Scientist: Which surface of the target does this binder cover? The target is an anti-sigma factor antagonist from the Terrabacteria group, possibly one domain of it, and the binder is a nanobody, numbered sequentially along its chain.
Target sequence: MAPISVTLARRDPPAAVVALVGEHDAYSSERLENELTVLLEEGLRIVVDLRDATFIDSTTLGVLLGARQRAEQAGLGFALVLPKDEYAQVHQILELTQLGRAFASFSSLDDGLRAARAGQAARRPSKAA
Starting nanobody: QVQLQESGGGLVQAGGSLRLSCVASGRTLSNDFMVWFRQAPGKERKFVAAILLEFADYAESVKGRFTISRDNAKNTVHLQMNSLKPEDTAVYYCHSVDSTGRDHYWGKGTQVTVSS

A model of the two together, with the target as the first chain:
Amino acid sequence: MAPISVTLARRDPPAAVVALVGEHDAYSSERLENELTVLLEEGLRIVVDLRDATFIDSTTLGVLLGARQRAEQAGLGFALVLPKDEYAQVHQILELTQLGRAFASFSSLDDGLRAARAGQAARRPSKAA
Amino acid sequence: QVQLQESGGGLVQAGGSLRLSCVASGRTLSNDFMVWFRQAPGKERKFVAAILLEFADYAESVKGRFTISRDNAKNTVHLQMNSLKPEDTAVYYCHSVDSTGRDHYWGKGTQVTVSS
Repeated sequence: MAPISVTLARRDPPAAVVALVGEHDAYSSERLENELTVLLEEGLRIVVDLRDATFIDSTTLGVLLGARQRAEQAGLGFALVLPKDEYAQVHQILELTQLGRAFASFSSLDDGLRAARAGQAARRPSKAA
Repeated sequence: QVQLQESGGGLVQAGGSLRLSCVASGRTLSNDFMVWFRQAPGKERKFVAAILLEFADYAESVKGRFTISRDNAKNTVHLQMNSLKPEDTAVYYCHSVDSTGRDHYWGKGTQVTVSS
């Protein structure tokens, strides 16, 4: 079973960091969905930390897309934190499928938490410099 | 051998509608990421729409006019294109990415031409 760990960041507004470590697929996706559902029902902003995820598949991404949609509908934030390595499988599958467009994504946990606490659930257009 | 075949293209007046289909052989699409791209003459290939399970996303230029859907029983993905504009004129390509992201496949494309 691939590890999923939940850490509460209790500053106002409260957020949860859900870290996926290792390989995630259909075997872990029901647990991931249940964890995210409970956190959203408690009114928490969500950061999904993928920095140590070595593999995600369509089942895992489907869970993340559903959770982002529920967070957005509830006025809660939802952010991804991606591996710094641009060639990590997580980056490649998001780029190849064009589904990275659906998420607010960051390279650091601090930026992810800031965005989720601000209620951001989707990627924002870049501002001109 | 995996093959994707697009169909449903053609010539249509501005304001009209077309429904594109992408059918696969050699693999089941139900857990695949399915993406439509289009390429106008002399331009780079551009994203149009994607679907995974029940979740769809669209390029801003087609949002509200185009709808992507899948029929898993027929191993087919559709692109319903309404309120067509001359700017939608392009070859439309179906792109399949398997559930792991390791393998991906392109169709040969179908021409859509929208006359003013």

Colleague: It covers a mostly greasy groove between helices, edged by polar and charged groups. On the target, Leu61, Leu65, Ile93, Leu96 and Leu99 supply the grease, Gly62 and Gly66 leave open space, and Ser58, Thr97, Gln98 and Arg101 add polarity or charge. In the nanobody's first loop, CDR1, Phe33 reaches Ser58, Leu61, Ile93, Thr97 and Leu99. In CDR2, Leu52 and Phe55 cover the leucines and glycines, while Asp57 forms a salt bridge with Arg101. In CDR3, Val97 meets Leu96 and Thr97, and Ser99 pairs backbone to backbone with Ser58. Structures and outcomes alike are computed, not measured, so any predicted effect on binding may be mistaken.

Scientist: The starting nanobody is the first template, then. The first mutant combines two CDR1 mutations, Asp32→Tyr and Phe33→Trp. What happens?

Colleague: The pair is predicted to be strongly deleterious, so the template stays as it is. Residue 32 has no steady target contact before or after. Trp33 gains a side-chain hydrogen bond to the backbone of Thr97 and still touches Thr97 and Leu99, but the contacts with Ser58, Leu61 and Ile93 go. Nearby, Val35 loses Thr97 and Leu52 loses Leu99. Perhaps the larger ring fits poorly here, though the two mutations are not separated.

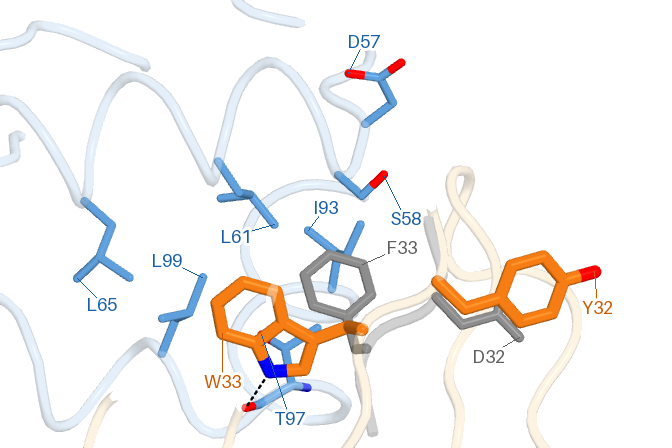
Asp32→Tyr and Phe33→Trp, with the old side chains in gray, the new ones in orange and target residues including Ser58, Leu61, Ile93, Thr97 and Leu99 in blue. Here and below, any dashes link polar atoms that lie close in one sampled model; only those that persist from model to model count as bonds in the text.

Scientist: Now CDR2. Leu53 has only a slight contact with the target's Gly62. What does Leu53→Phe do?

Colleague: It comes out ahead in the prediction, and Phe53 joins the template. The new side chain rests against Ser58 and Gly62. The backbone hydrogen bond from Thr100 to the target's Gln89 disappears, yet the balance is still favorable. A likely reason is size: the aromatic ring offers more surface than leucine to a spot that was thinly covered.

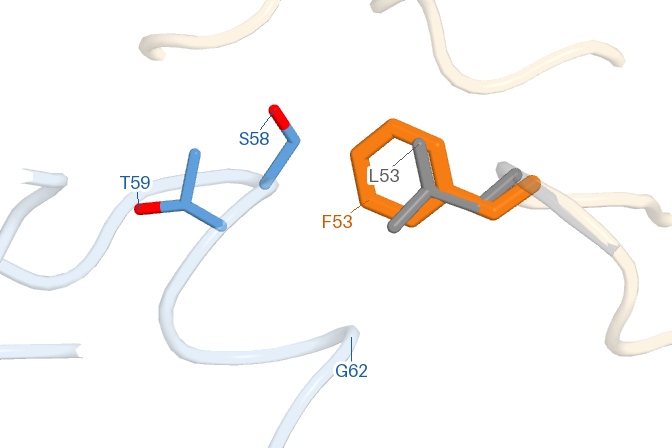
Leu53→Phe beside the target's Ser58, Thr59 and Gly62.

Scientist: Gly101 in CDR3 lies close to Ile93 and Leu96 without much contact. Suppose the mutation is Gly101→Tyr?

Colleague: Predicted binding is greatly reduced, and the template keeps Gly101. Tyr101 does make contacts of its own, with the target's Asp57 and Ile93. Its neighbors pay for them: Phe33 loses Ile93, Phe37 loses Gln98 and Phe47 loses Arg101. The inference is that a bulky side chain crowds residues that were already well placed.

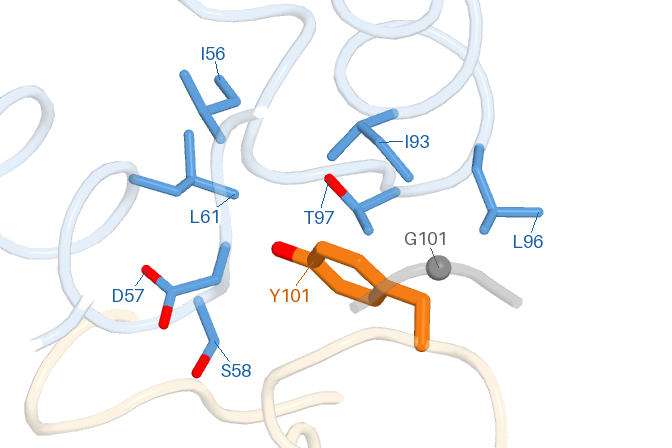
Gly101→Tyr near target residues including Asp57, Ile93 and Leu96.

Scientist: Back to CDR2, where Leu52 sits against Ser58, Leu61, Leu65 and Leu99. How does Leu52→Phe fare?

Colleague: It is computed to be highly unfavorable, and Leu52 stays in the template. The model doesn't place Phe52 with confidence, so there are no new contacts to read. Phenylalanine is larger than leucine, and it may simply not fit a space that leucine fills, but that is a guess from size alone.

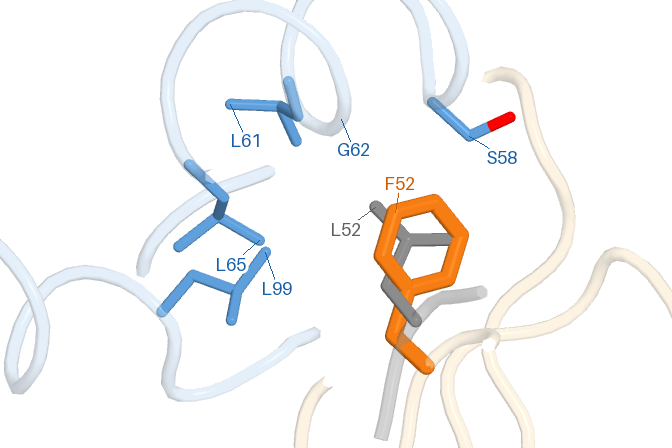
Leu52→Phe near the target's Ser58, Leu61, Gly62, Leu65 and Leu99.

Scientist: The next mutant changes two CDR2 positions: Phe55→Arg, where the ring covers Gly62, Leu65, Gly66 and Gln69, and Ala59→Trp, where alanine makes slight contact with Arg101.

Colleague: This pair falls far behind in the prediction, and neither mutation is kept. Arg55 hydrogen-bonds through its side chain to the backbone of Gly62 and still touches Gly62, Leu65 and Gly66, but not Gln69. Trp59 lies against Arg101. Elsewhere, His95 loses Leu96. So most local contacts survive, and they don't account for so large a drop. Placing a positive charge beside Leu65 may be part of the cost, but the pair can't show which mutation matters more.

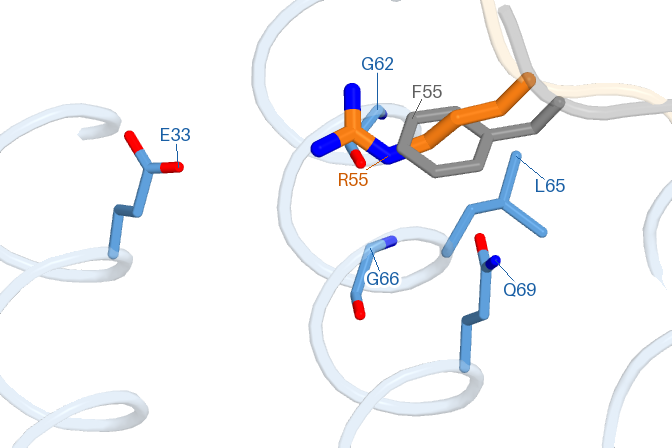
Phe55→Arg near target residues including Gly62, Leu65, Gly66 and Gln69.

Scientist: Then a CDR3 pair, Val97→Ser with Ser99→Tyr. Val97 touches Leu96 and Thr97, and Ser99 holds the backbone pairing with Ser58.

Colleague: The mutant is predicted to be deleterious, though less severely than the previous one, and the template is unchanged. Ser97 has no steady contact with the target. Tyr99 keeps the backbone pairing, which doesn't depend on the side chain, and adds contact with the target's Asp57. Further away, Val35 loses Thr97, Leu52 loses Leu65 and the nanobody's Asp57 loses Ala102. Serine is smaller and more polar than valine, which plausibly suits Leu96 less well, but the two mutations remain entangled.

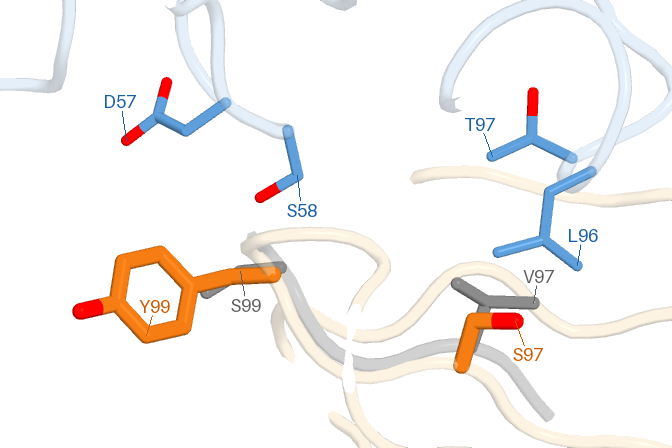
Val97→Ser and Ser99→Tyr near the target's Asp57, Ser58, Leu96 and Thr97.

Scientist: Gly101 again, this time with a smaller side chain than tyrosine: Gly101→Asp?

Colleague: Predicted binding is again much reduced, and glycine remains. Asp101 has no reliable placement, so the contacts explain nothing directly. The neighbors on the target are Ile93 and Leu96, and a negative charge is probably unwelcome beside such greasy residues.

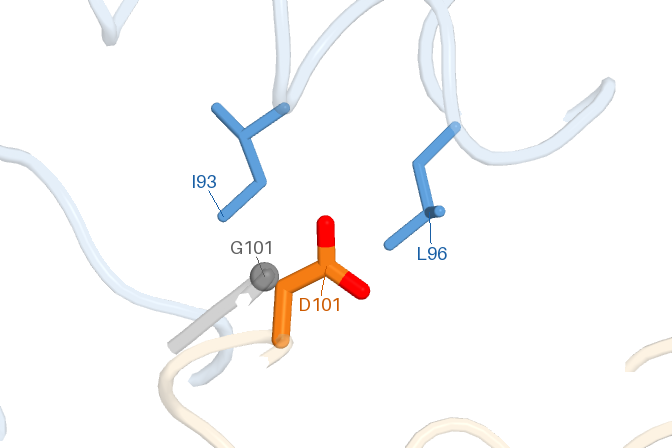
Gly101→Asp near the target's Ile93 and Leu96.

Scientist: Next, Phe33→Leu in CDR1 together with Thr100→Phe in CDR3. Thr100 rests against the target's Phe55.

Colleague: The double mutant is predicted to be strongly deleterious, and the template keeps Phe33 and Thr100. Neither new side chain is positioned confidently, so the model gives no contact-level reason. Nor can the loss be assigned to one mutation.

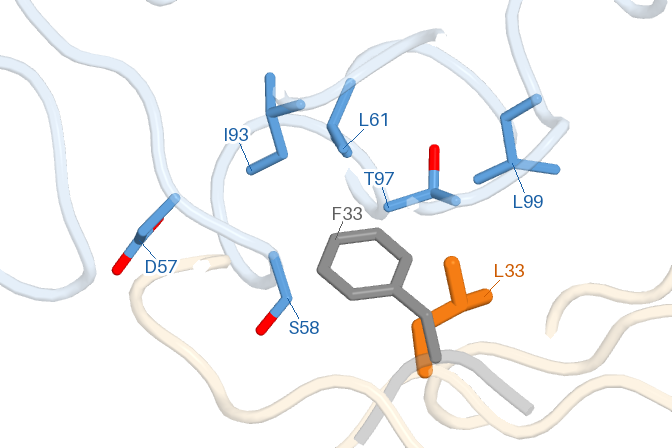
Phe33→Leu near target residues including Ser58, Leu61, Ile93, Thr97 and Leu99.

Scientist: What about Phe33→Arg on its own?

Colleague: It is computed to be very unfavorable, so Phe33 stays. Arg33 makes a side-chain hydrogen bond to the backbone of Thr97 and touches Thr97 and Leu99, but it gives up Ser58, Leu61 and Ile93. Val35 also loses Thr97, Leu52 loses Leu99, and the nanobody's Asp57 loses Ala102. The likely problem is a positive charge in a largely greasy setting, which one hydrogen bond doesn't offset.

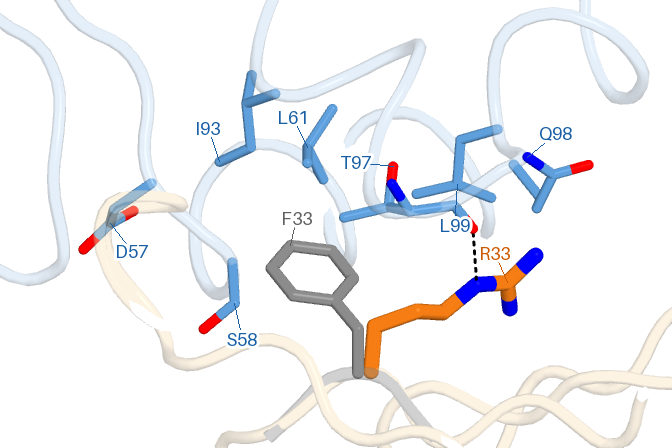
Phe33→Arg near target residues including Ser58, Leu61, Ile93, Thr97 and Leu99.

Scientist: Another CDR1 mutant pairs Asn31→Lys with Phe33→Pro. Asn31 uses its backbone to hydrogen-bond to Ser58.

Colleague: Together they are predicted to be beneficial, and both enter the template. Lys31 keeps the backbone hydrogen bond to Ser58. Pro33 touches only Ser58 and Thr97, so Leu61, Ile93 and Leu99 lose their contact with this position, and the nanobody's Asp57 loses Ala102. The contacts therefore don't explain the gain, and it belongs to the pair, not to either mutation.

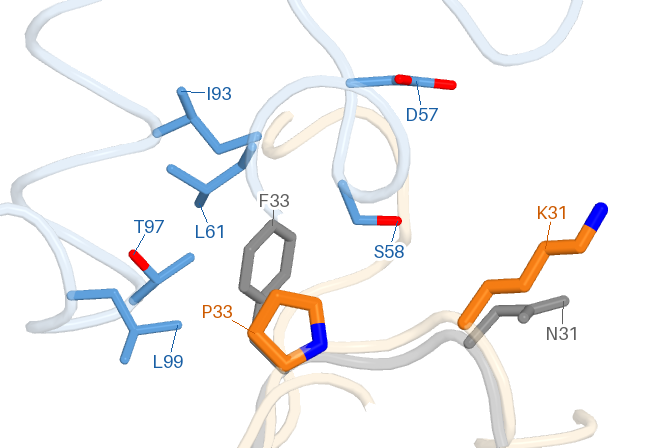
Asn31→Lys and Phe33→Pro near target residues including Ser58, Leu61, Ile93, Thr97 and Leu99.

Scientist: With Lys31 and Pro33 in place, does reversing the charge matter? The mutation is Lys31→Glu.

Colleague: It is predicted to be neutral, and the template keeps Lys31. Glu31 makes the same backbone hydrogen bond to Ser58. Since the side chain isn't what holds Ser58, its charge probably counts for little here.

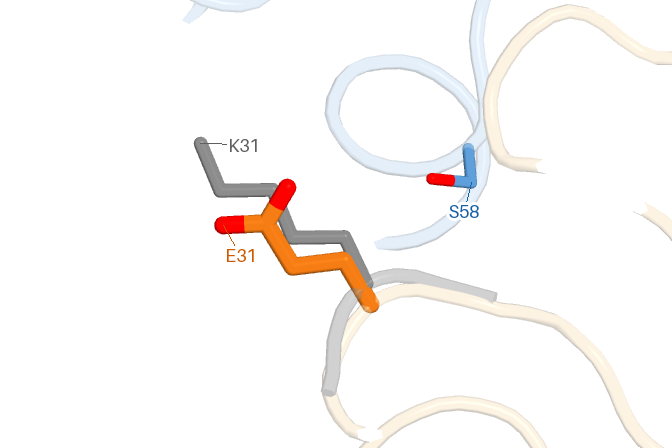
Lys31→Glu near the target's Ser58.

Scientist: The nanobody's Asp57, in CDR2, now has only light contact with Leu99, Arg101 and Ala102. What does Asp57→Glu do?

Colleague: Predicted binding is improved, and Glu57 joins the template. It settles against Leu99 and Ala102. Glutamate has the same charge as aspartate on a slightly longer side chain, so extra reach is the plausible benefit.

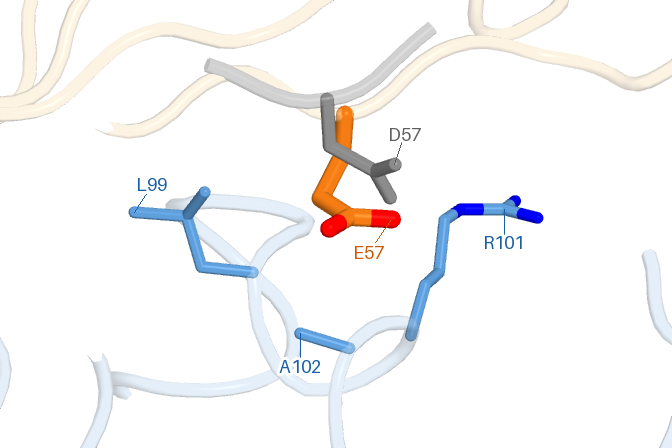
Asp57→Glu near the target's Leu99, Arg101 and Ala102.

Scientist: Now a pair across two loops, Pro33→Leu and Phe55→Met. At this stage Pro33 touches Ser58 and Thr97, while Phe55 covers Leu65, Gly66 and Gln69.

Colleague: The pair lands far behind in the prediction, and the template retains Pro33 and Phe55. Both new side chains lack a dependable position, so the contacts offer no explanation. Methionine does lack phenylalanine's aromatic ring, but whether that matters can't be separated from the change at 33.

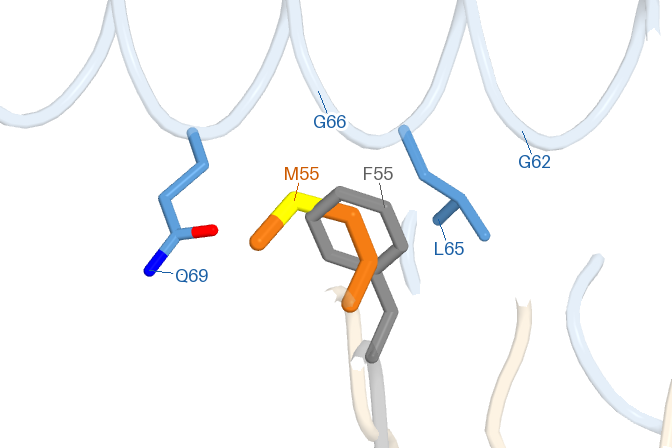
Phe55→Met near the target's Gly62, Leu65, Gly66 and Gln69.

Scientist: Proline is now part of the template at 33. How about proline in CDR2, as Leu52→Pro?

Colleague: There it is predicted to be strongly deleterious, and Leu52 remains. The model is unsure where Pro52 sits. Leu52 covers Ser58, Leu61, Leu65 and Leu99, and the smaller proline probably can't fill the same space.

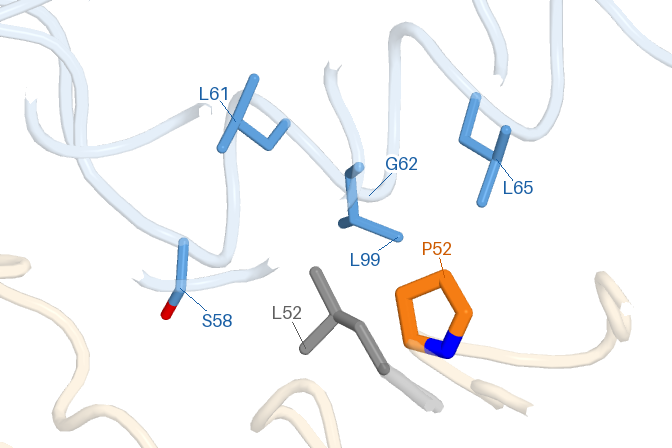
Leu52→Pro near the target's Ser58, Leu61, Gly62, Leu65 and Leu99.

Scientist: And in CDR3, Thr100→Asn?

Colleague: Predicted binding is essentially unchanged, so the template keeps Thr100. Both side chains rest against the target's Phe55. They are also both small, polar and uncharged, which fits the lack of any clear effect.

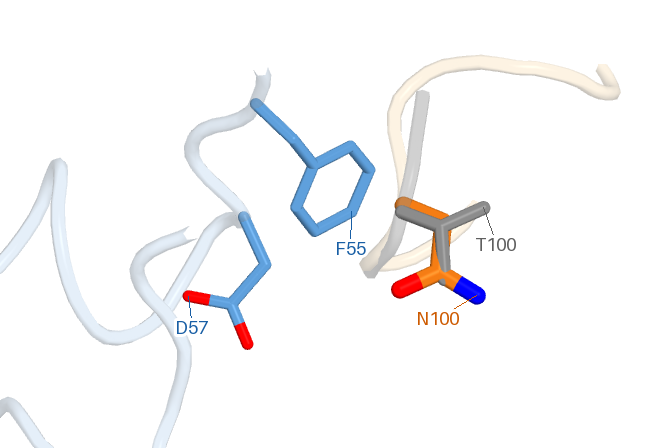
Thr100→Asn near the target's Phe55 and Asp57.

Scientist: Leu52→Phe was tried before Lys31, Pro33 and Glu57 were present. What happens in the current template?

Colleague: It is again computed to be unfavorable, though by a smaller margin than before, and Leu52 stays. This time Phe52 is placed with contacts to Ser58, Gly62 and Leu99, but it misses Leu61 and Leu65. Pro33 gains Leu99 and Glu57 gains Arg101. Against that, Lys31 loses its backbone hydrogen bond to Ser58, Ala50 loses Leu99 and Phe53 loses Thr59. The larger ring probably disturbs a neighborhood that leucine suits.

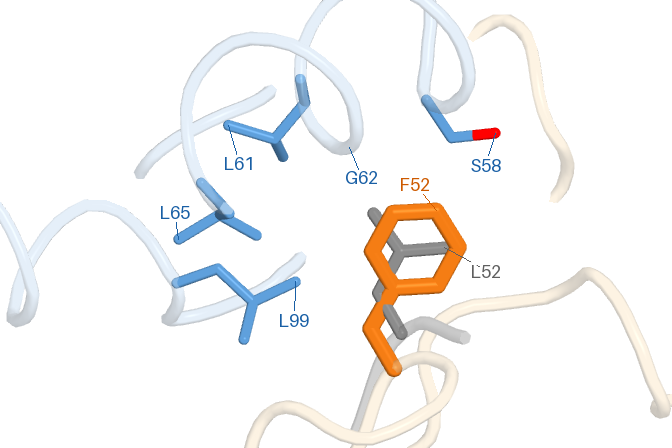
Leu52→Phe near the target's Ser58, Leu61, Gly62, Leu65 and Leu99.

Scientist: So which design stands at the end, and how does it compare with the start?

Colleague: The template with Lys31, Pro33, Phe53 and Glu57 is the overall best, and its predicted binding is far better than the starting nanobody's.
Final nanobody: QVQLQESGGGLVQAGGSLRLSCVASGRTLSKDPMVWFRQAPGKERKFVAAILFEFAEYAESVKGRFTISRDNAKNTVHLQMNSLKPEDTAVYYCHSVDSTGRDHYWGKGTQVTVSS

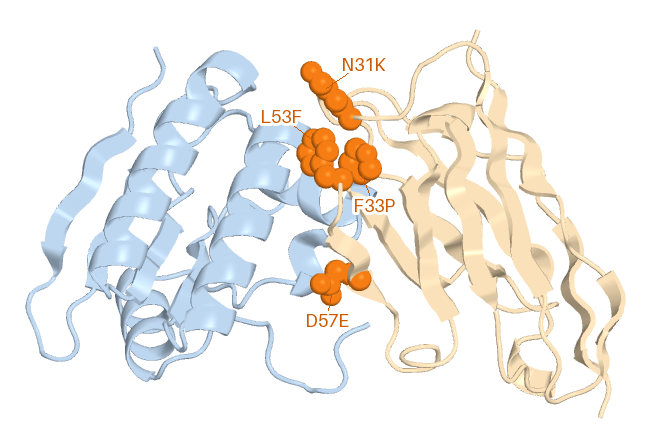
The whole final complex, with the target in pale blue, the nanobody in pale orange and the side chains that differ from the start as orange spheres.

Scientist: What does this target want from a binder?

Colleague: The predictions favor a close-fitting, mostly greasy CDR2. Position 52 should stay leucine, which reaches Ser58, Leu61, Leu65 and Leu99; phenylalanine is unfavorable in two templates, and proline fares badly too. Position 53 favors phenylalanine over leucine. Position 55 appears to suit phenylalanine against Leu65, Gly66 and Gln69, but arginine and methionine there were each tried only alongside another mutation. Position 57 favors glutamate, an acid long enough to meet Leu99 and Ala102.

In CDR1, the backbone at 31 should be free to hydrogen-bond to Ser58, while the side chain's charge seems unimportant. Proline at 33 does well alongside Lys31. Arginine there is unfavorable by itself, and tryptophan and leucine appear only in losing pairs.

In CDR3, keep glycine at 101, since both tyrosine and aspartate are strongly unfavorable. Keep the backbone pairing of Ser99 with Ser58 as well. Position 100 accepts threonine or asparagine against the target's Phe55. Valine at 97 makes sensible contact with Leu96 and Thr97, though its value isn't isolated.

Above all, avoid adding bulk or charge where the fit is already close. A new contact or hydrogen bond is no guarantee of better predicted binding if neighboring contacts are lost to make it.